# A nanobody against a universal stress protein

Target, a universal stress protein from Thermodesulforhabdus norvegica: MEDRILAVINGKELLRETLVRACEFAARTSAAVLVLVVLQEDSDCLLESEIRSRIEPLIDEQRLNGINVEYFIVWGDVRREVIRFIVEHNVNSVVWPFVENEEILSAAVQVQRVTGCRVEFVRSRMKQ

Starting binder, a nanobody of 112 residues: EVQLVESGGGLVQAGGSLRLSCVASGISLGSEMLAWYRQPPGNERDWVATIAFGGTVYADSVKGRFTVSRDNAKNTLYLQMNSLEPEDTATYYCWDVDNEIWGQGTLVTVSS

Predicted complex (target, then binder):
């Protein structure tokens, strides 16, 4: 199996939705899922801990459903770290949270521009 | 001042080869994410390839024919182009992804 789907997490917003959507695609294609959490270098340790506590049960649930999924946490600029990860791990497609933050959305455009990966945006399901 | 200067373009027959160079000044290329783009006459710039620490990725249209490499001692990025086709005719640019800096371009013309 050579397809790899990357789920990008840049905070708590749309974390579950992004991870689950990537795993849904993987279930249909038998792809592996890589979850990349990119934290700003000035993030406090409470944010990292909270993100781990949200991600780990979701990953356990997906693995019980037969999905090959793992996660990574890196610190740095979201555009740079995602591009590096794509190149280093031969990622084919990316699932990206559609947050209302121009810097984050612009990063997704740049990632597609310089790697050729297909980027799929995940939106809120209007539960709020 | 950061500058990127491409060279090595020229006229070549279909099936031929060229190696392009992109020499950097004012920045060390060793850890930079670098890309090659090309602009065919009358068209927009198209992505060709990206080299980042740990690997390279290529556009489908050039896979197997083009190879990117870098020589950190010479602060130079290379694009080796083999099996050239008339469709490869373009001005080729190197691009530093993080600094968002373009070189001036070098023209490659592939004749049939």
């Amino acid at each position: 199996m050579e397809d790899r789907i990357l789920a990008v997490i840049n905070g708590k917003e749309l974390l579950r939705e992004t991870l689950v959507r990537a795993c849904e695609f993987a279930a249909r294609t038998s792809a592996a899922v890589l979850v990349l959490v990119v934290l700003q270098e000035d993030s406090d340790c409470l944010l990292e801990s909270e993100i781990r506590s949200r991600i780990e049960p979701l990953i356990d649930e997906q693995r019980l459903n037969g999905i090959n999924v793992e996660y990574f946490i890196v610190w740095g600029d979201v555009r740079r770290e995602v591009i590096r990860f794509i190149v280093e791990h031969n990622v084919n497609s990316v699932v990206w949270p559609f947050v209302e933050n121009e810097e984050i959305l612009s990063a997704a455009v740049q990632v597609q521009r310089v790697t050729g990966c297909r980027v799929e945006f995940v939106r809120s399901r209007m539960k709020q | 001042e950061v500058q990127l200067v491409e060279s090595g373009g020229g006229l070549v027959q279909a099936g031929g080869s060229l190696r392009l160079s992109c020499v950097a000044s004012g920045i060390s290329l060793g850890s930079e994410m670098l890309a090659w783009y090309r602009q065919p006459p009358g068209n927009e710039r198209d992505w060709v390839a990206t080299i980042a620490f740990g690997g390279t990725v290529y556009a489908d249209s050039v896979k197997g024919r083009f190879t990117v490499s870098r020589d950190n001692a010479k602060n130079t990025l290379y694009l080796q182009m083999n099996s050239l086709e008339p469709e490869d005719t373009a001005t080729y640019y190197c691009w530093d992804v993080d600094n968002e800096i373009w070189g001036q371009g070098t023209l490659v013309t592939v004749s049939s």

The site comprised a helical stretch of the target (R79, R80, I83, R84, I86, V87, E88), the loop after it (N90 to N92), and a neighbouring helix end and loop (R113 to C117). The nanobody met it with all three CDR loops and with framework residues Y37 and W47. Numbering is sequential along each chain, not by an antibody scheme.

All structures and binding outcomes here were predicted by a model, and none was measured. Each mutant was made from, and compared with, the best design so far, called the parent. Edits always refer to the binder.

## CDR1 and CDR2 along the helix

The first mutant was M33L+V57R. In CDR1, M33 had rested against target R80 and I83, and in CDR2, V57 against target V87. Checked in silico, the pair looked like an upgrade and became the parent. L33 extended its packing to target R84. R57 lay along target I86, V87 and T115 and hydrogen-bonded to the backbone of V91 and T115. Arginine suits such a place, with a long stem for packing and a tip that donates hydrogen bonds, although the gain could not be divided between the edits.

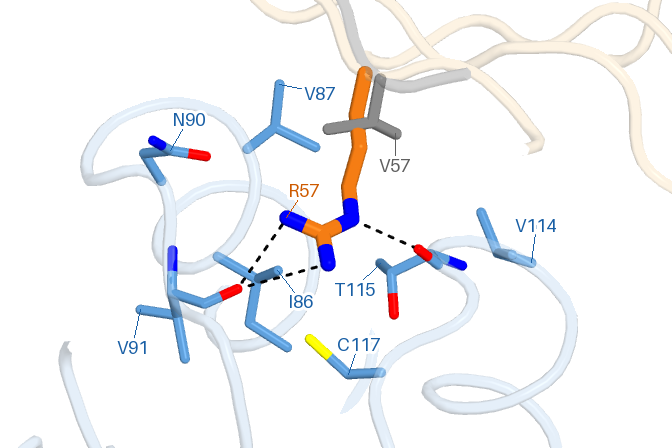
V57R near target I86, V87, V91 and T115, with the old side chain gray, the new one orange and the target's residues blue. These views use one predicted model apiece and draw its polar contacts as dashes; the discussion ignores those that don't recur across predictions.

G55A added a methyl group to a CDR2 residue that had only grazed target V87 and E88. The predicted consequence was preserved binding, and the parent stayed. A55 packed on both residues, but binder G54 lost its backbone hydrogen bond to E88, perhaps cancelling the benefit.

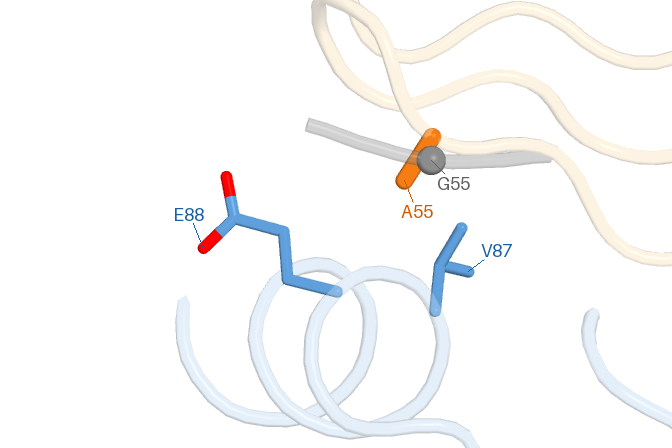
G55A beside target V87 and E88.

L33Y+R57S replaced the leucine on target R80, I83 and R84 and the arginine that reached the backbone of target V91 and T115. The computed affinity came out far behind the parent's, with no reliable pose. Serine is probably too short to span that gap, and tyrosine may have crowded the helix.

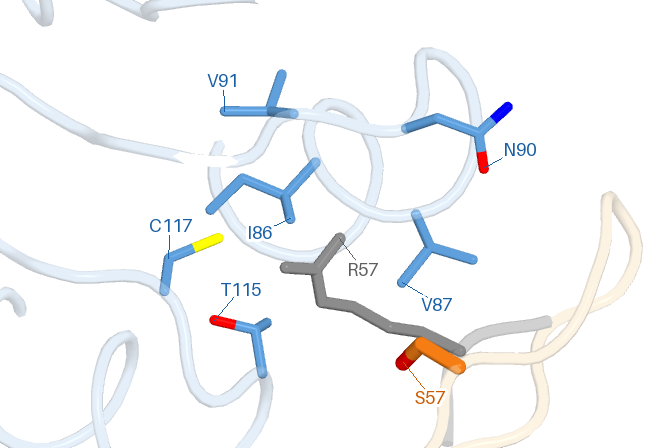
R57S with target I86, V87, V91 and T115.

G55Q+R57V changed the glycine near target V87 and E88 and returned position 57, with its backbone bonds and packing, to valine. The model classed this mutant as strongly affinity-reducing. Q55 packed on target V87, but V57 only brushed V87, V114 and T115. The loss of the arginine's hydrogen bonds was a plausible cause, though Q55 may have contributed.

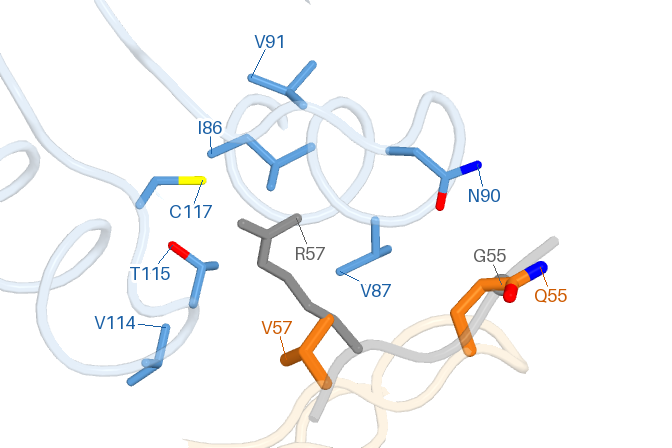
R57V+G55Q with target I86, V87, V91 and T115.

G55T+R57H altered the same two residues, which flanked target V87. The model expected binding to fall steeply and could not place the binder with confidence. Histidine can donate a hydrogen bond but lacks arginine's reach, and a branched threonine may have strained the loop.

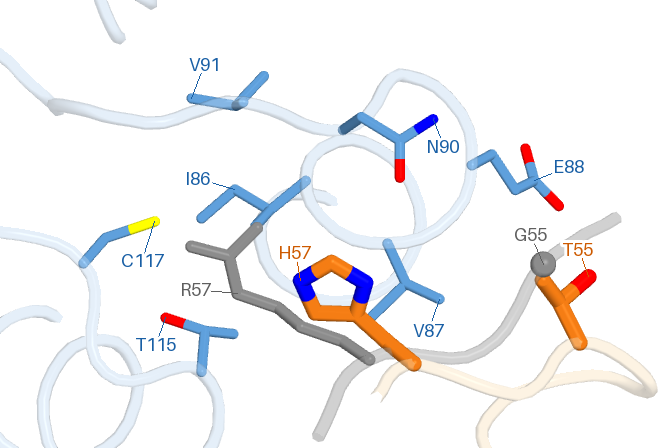
R57H+G55T with target V87, E88, V91 and T115.

## CDR3 and position 33, around the target's arginines

V97A shortened a CDR3 residue whose backbone hydrogen-bonded to target R79. The predicted strength of binding shrank. That bond survived, but binder S31 and L33 lost contact with target R80, and binder F53 settled onto target I83 and R84. The valine's bulk may have helped to seat the neighbouring loops.

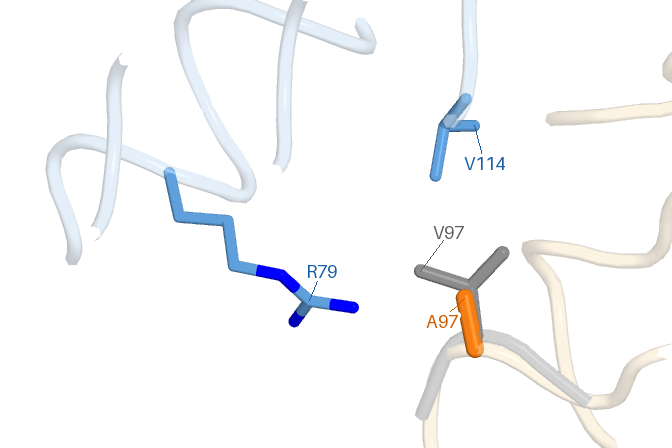
V97A near target R79 and V114, with the old binder laid onto the new pose.

L33R+V97T replaced the leucine on target R80, I83 and R84 and the valine bonded to target R79. In silico it looked like a severe downgrade, and no dependable pose emerged. A positive charge among the target's arginines was the likelier culprit, since threonine keeps valine's shape, but neither edit was tested alone.

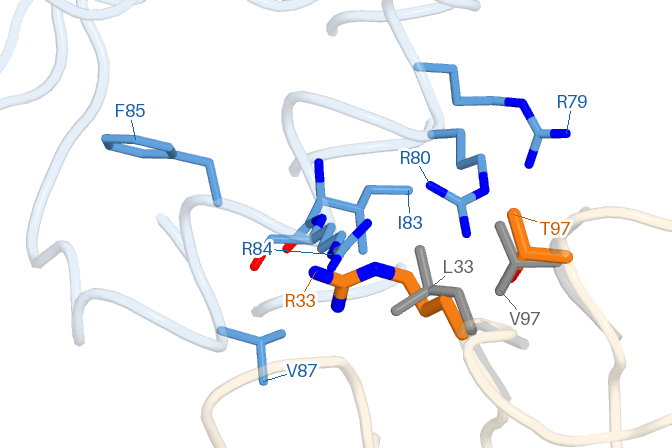
L33R+V97T, laid onto the earlier design's pose, with target R79, R80, I83 and R84.

L33Y+D98Q changed two partners of target R80: L33 had packed against it, and D98 had both packed and formed a salt bridge. The computed consequence was greatly weakened binding, without a trustworthy pose. Glutamine removed a complementary charge, while tyrosine may again have been too large.

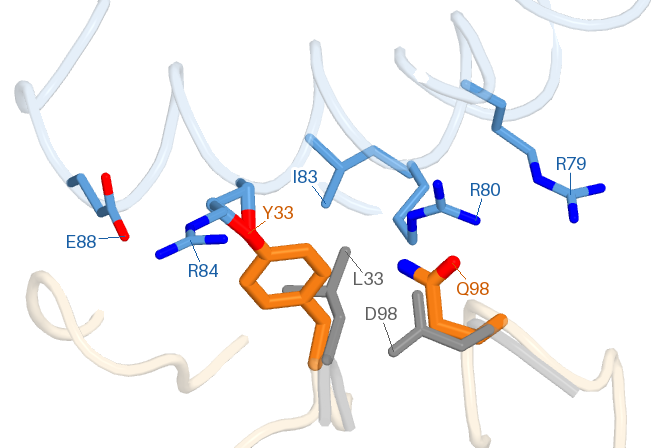
L33Y+D98Q with target R79, R80, I83 and R84.

L33Q put a polar side chain of similar size where leucine had touched target R80, I83 and R84. Its predicted affinity came out behind the parent's. Q33 still packed on I83 and hydrogen-bonded to the backbone of R80 and R84, but binder T50 and R57 lost their packing on target V87. The new bonds apparently did not repay the loss of nonpolar contact.

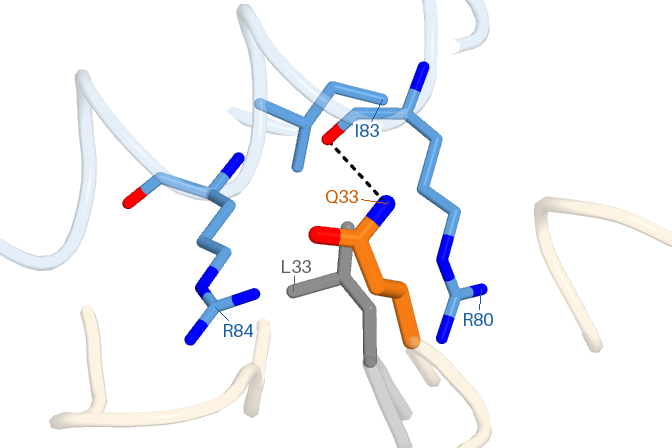
L33Q against target R80, I83 and R84.

## CDR2 and its neighbours, from target R84 to V114

G54R gave a side chain to a CDR2 glycine whose backbone had hydrogen-bonded to target E88. The mutant was classed as affinity-enhancing in the prediction and became the parent. R54 packed on E88 and formed a salt bridge with it. Binder E32 also paired with target R84, though close to the like-charged E88, while binder S31 lost its bond to target R80. Placing a positive charge by the acidic residue of this largely basic helix probably helped.

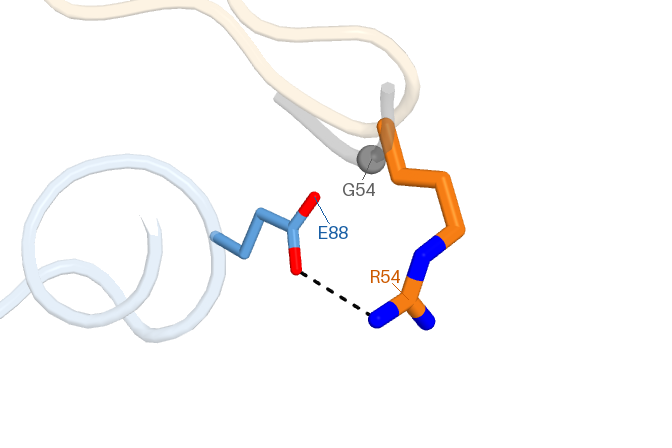
G54R beside target E88.

A52M+R57L changed an alanine that sat on target V87 and the arginine bonded to the backbone of target V91 and T115. The model expected binding to drop sharply and found no convincing pose. Leucine's side chain cannot make those bonds, and methionine may have been too long for the space over V87.

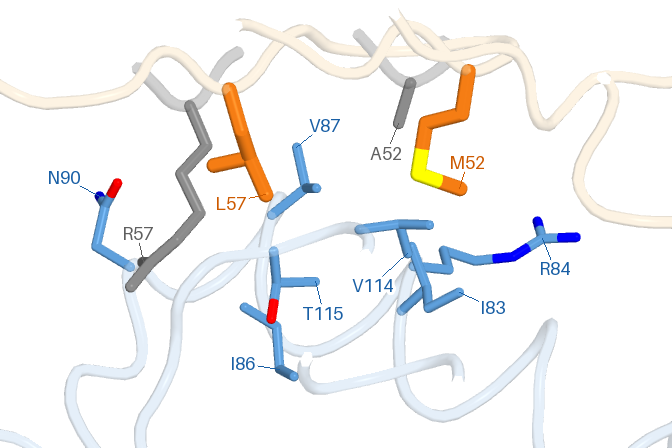
R57L+A52M with target I83, I86, V87 and T115.

E32Q+L33F neutralised the glutamate paired with target R84 and enlarged the leucine on target R80, I83 and R84. The modelled strength of binding shrank greatly. Q32 made no lasting contact, while F33 touched the same residues as leucine had, and binder T50 lost its packing on target V87. The missing salt bridge, a ring that shifted the fit, or both could have been responsible.

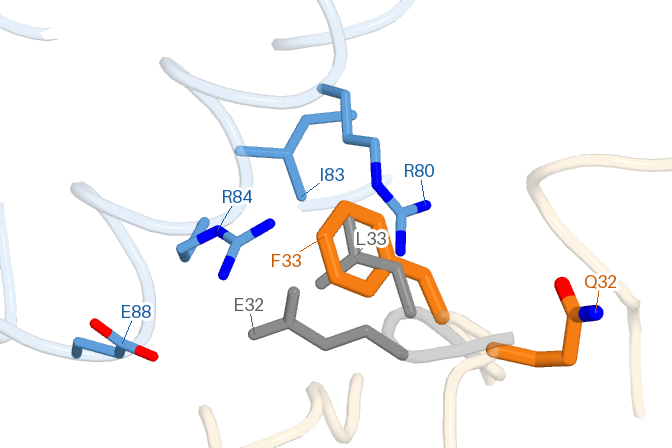
L33F+E32Q with target R80, I83, R84 and E88.

A52G+T56L removed the methyl group packed on target V87 and replaced a threonine that had skimmed target V87 and N90. Checked computationally, it looked like a major downgrade. Both new residues made only glancing contact with V87, and binder E32 parted from target R84. Glycine probably left a gap and loosened the loop, and leucine supplied no packing in return.

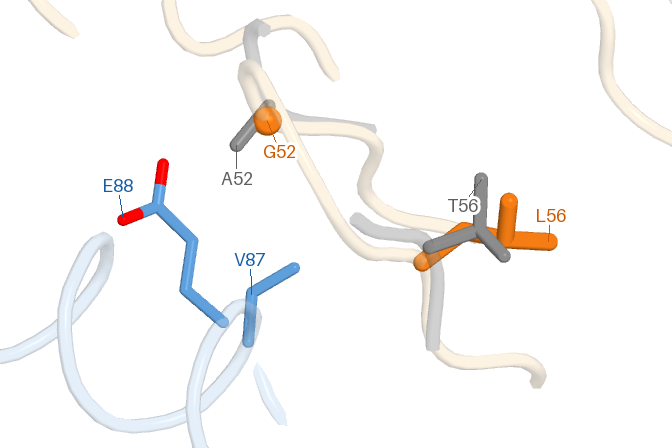
A52G+T56L near target V87 and E88.

T50Q lengthened a CDR2 residue that had packed on target V87 and V114 and hydrogen-bonded to the backbone of V114. The predicted consequence was much weaker binding, with the pose left uncertain. Threonine offers a methyl group and a hydroxyl close to the main chain, and glutamine presumably could not do both jobs in so small a space.

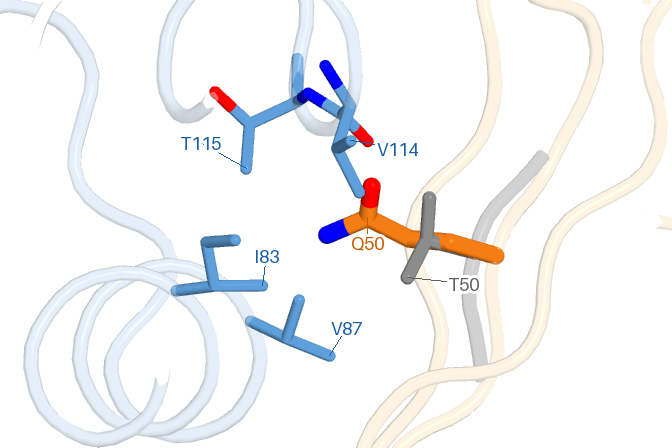
T50Q, laid onto the earlier design's pose, with target I83, V87, V114 and T115.

F53P replaced a CDR2 ring that had scarcely reached target E88. Its computed affinity came out ahead, and it became the parent. P53 lay only lightly against target R84 and E88. Binder S31 regained its backbone bond to target R80, while binder E32 lost both its salt bridge to R84 and its unfavourable closeness to E88. These contacts did not clearly explain the gain; proline may have stiffened the loop in a useful shape.

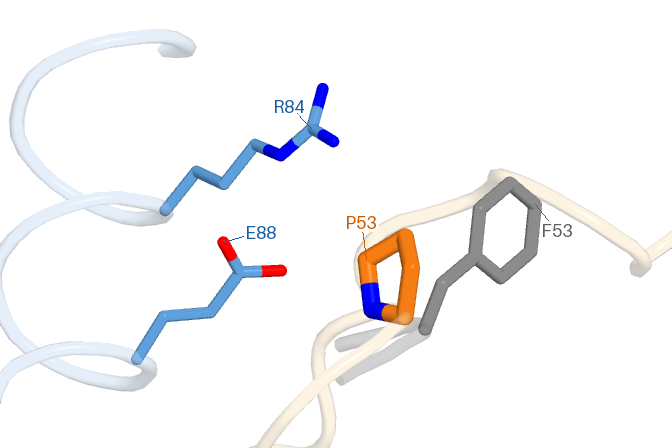
F53P near target R84 and E88.

A52V enlarged the alanine, which now rested on target V87 and E88. The model classed it as affinity-neutral, and the parent was kept. V52 also reached target R84, but binder L33, T50 and D98 lost packing on target R84, V87 and R80, respectively. The extra bulk seemed merely to trade some contacts for others.

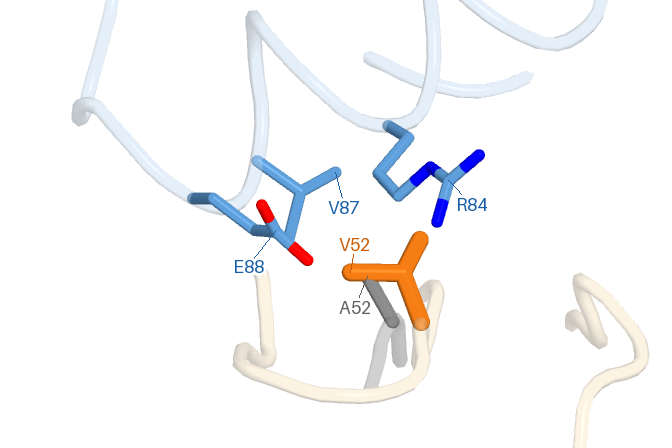
A52V against target R84, V87 and E88.

## The edge near target R79

S31N+E100R changed a CDR1 serine whose backbone bonded to target R80 and reversed the charge of a CDR3 glutamate paired with target R79. The model expected binding to hold, and the parent remained. N31 kept the backbone bond, while R100 put a like charge near R79. The salt bridge may have been worth little, as solvent-exposed ones often are, unless N31 compensated for it.

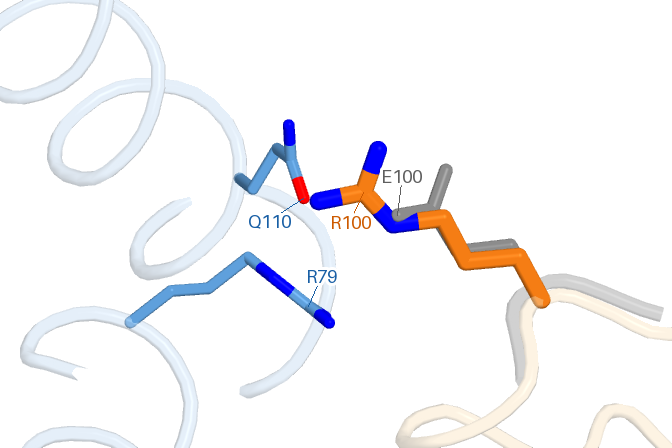
E100R with target R79 and Q110.

V97I added a carbon to the valine that bonded to target R79 through its backbone and, in this parent, packed on target V114. The predicted strength of binding persisted, and the edit was not carried forward. I97 kept both contacts and reached target I83, but binder S31 lost its bond to target R80 and binder T50 its packing on V114. Gains and losses apparently balanced.

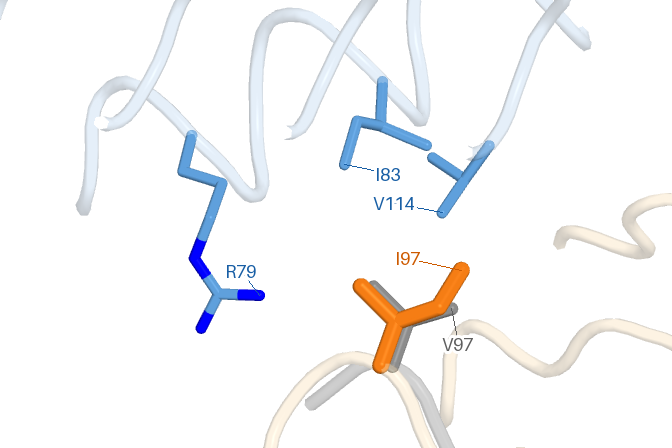
V97I with target R79, I83 and V114.

## The interface as a whole

The best design carried M33L+F53P+G54R+V57R. It was predicted to bind far better than the starting nanobody, with a confidently modelled interface.

Final binder: EVQLVESGGGLVQAGGSLRLSCVASGISLGSELLAWYRQPPGNERDWVATIAPRGTRYADSVKGRFTVSRDNAKNTLYLQMNSLEPEDTATYYCWDVDNEIWGQGTLVTVSS

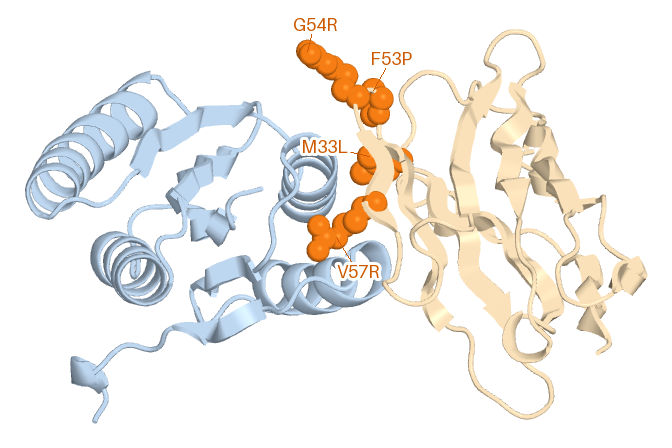
The final complex, with the target pale blue, the binder pale orange and the side chains that differ from the start as orange spheres.

The predictions favoured compact side chains over the target's nonpolar patch of I83, V87 and V114: leucine at binder position 33, threonine at 50, alanine or valine at 52, and valine or isoleucine at 97. They also favoured hydrogen bonds to the target's backbone. Binder Y37 bonded to target R113, binder W47 and T50 to target V114, and binder R57 to target V91 and T115, although Y37 and W47 were never varied. Every mutant that gave up R57 fared far worse, always in company with another edit.

In CDR2, the model preferred proline at 53 and arginine at 54, which in the final pose packed on target E88 and bonded to it through the backbone, without the earlier salt bridge. Binder D98 paired with target R80 in every parent, whereas the charge at binder position 100 appeared more negotiable.

The changes to avoid, by these predictions, were glutamine at 33 or 50 and alanine at 97. On the weaker evidence of paired edits, so were an aromatic or positive residue at 33, glycine or methionine at 52, and the loss of D98. Added contacts did little when they came at the expense of those already holding the binder to the helix.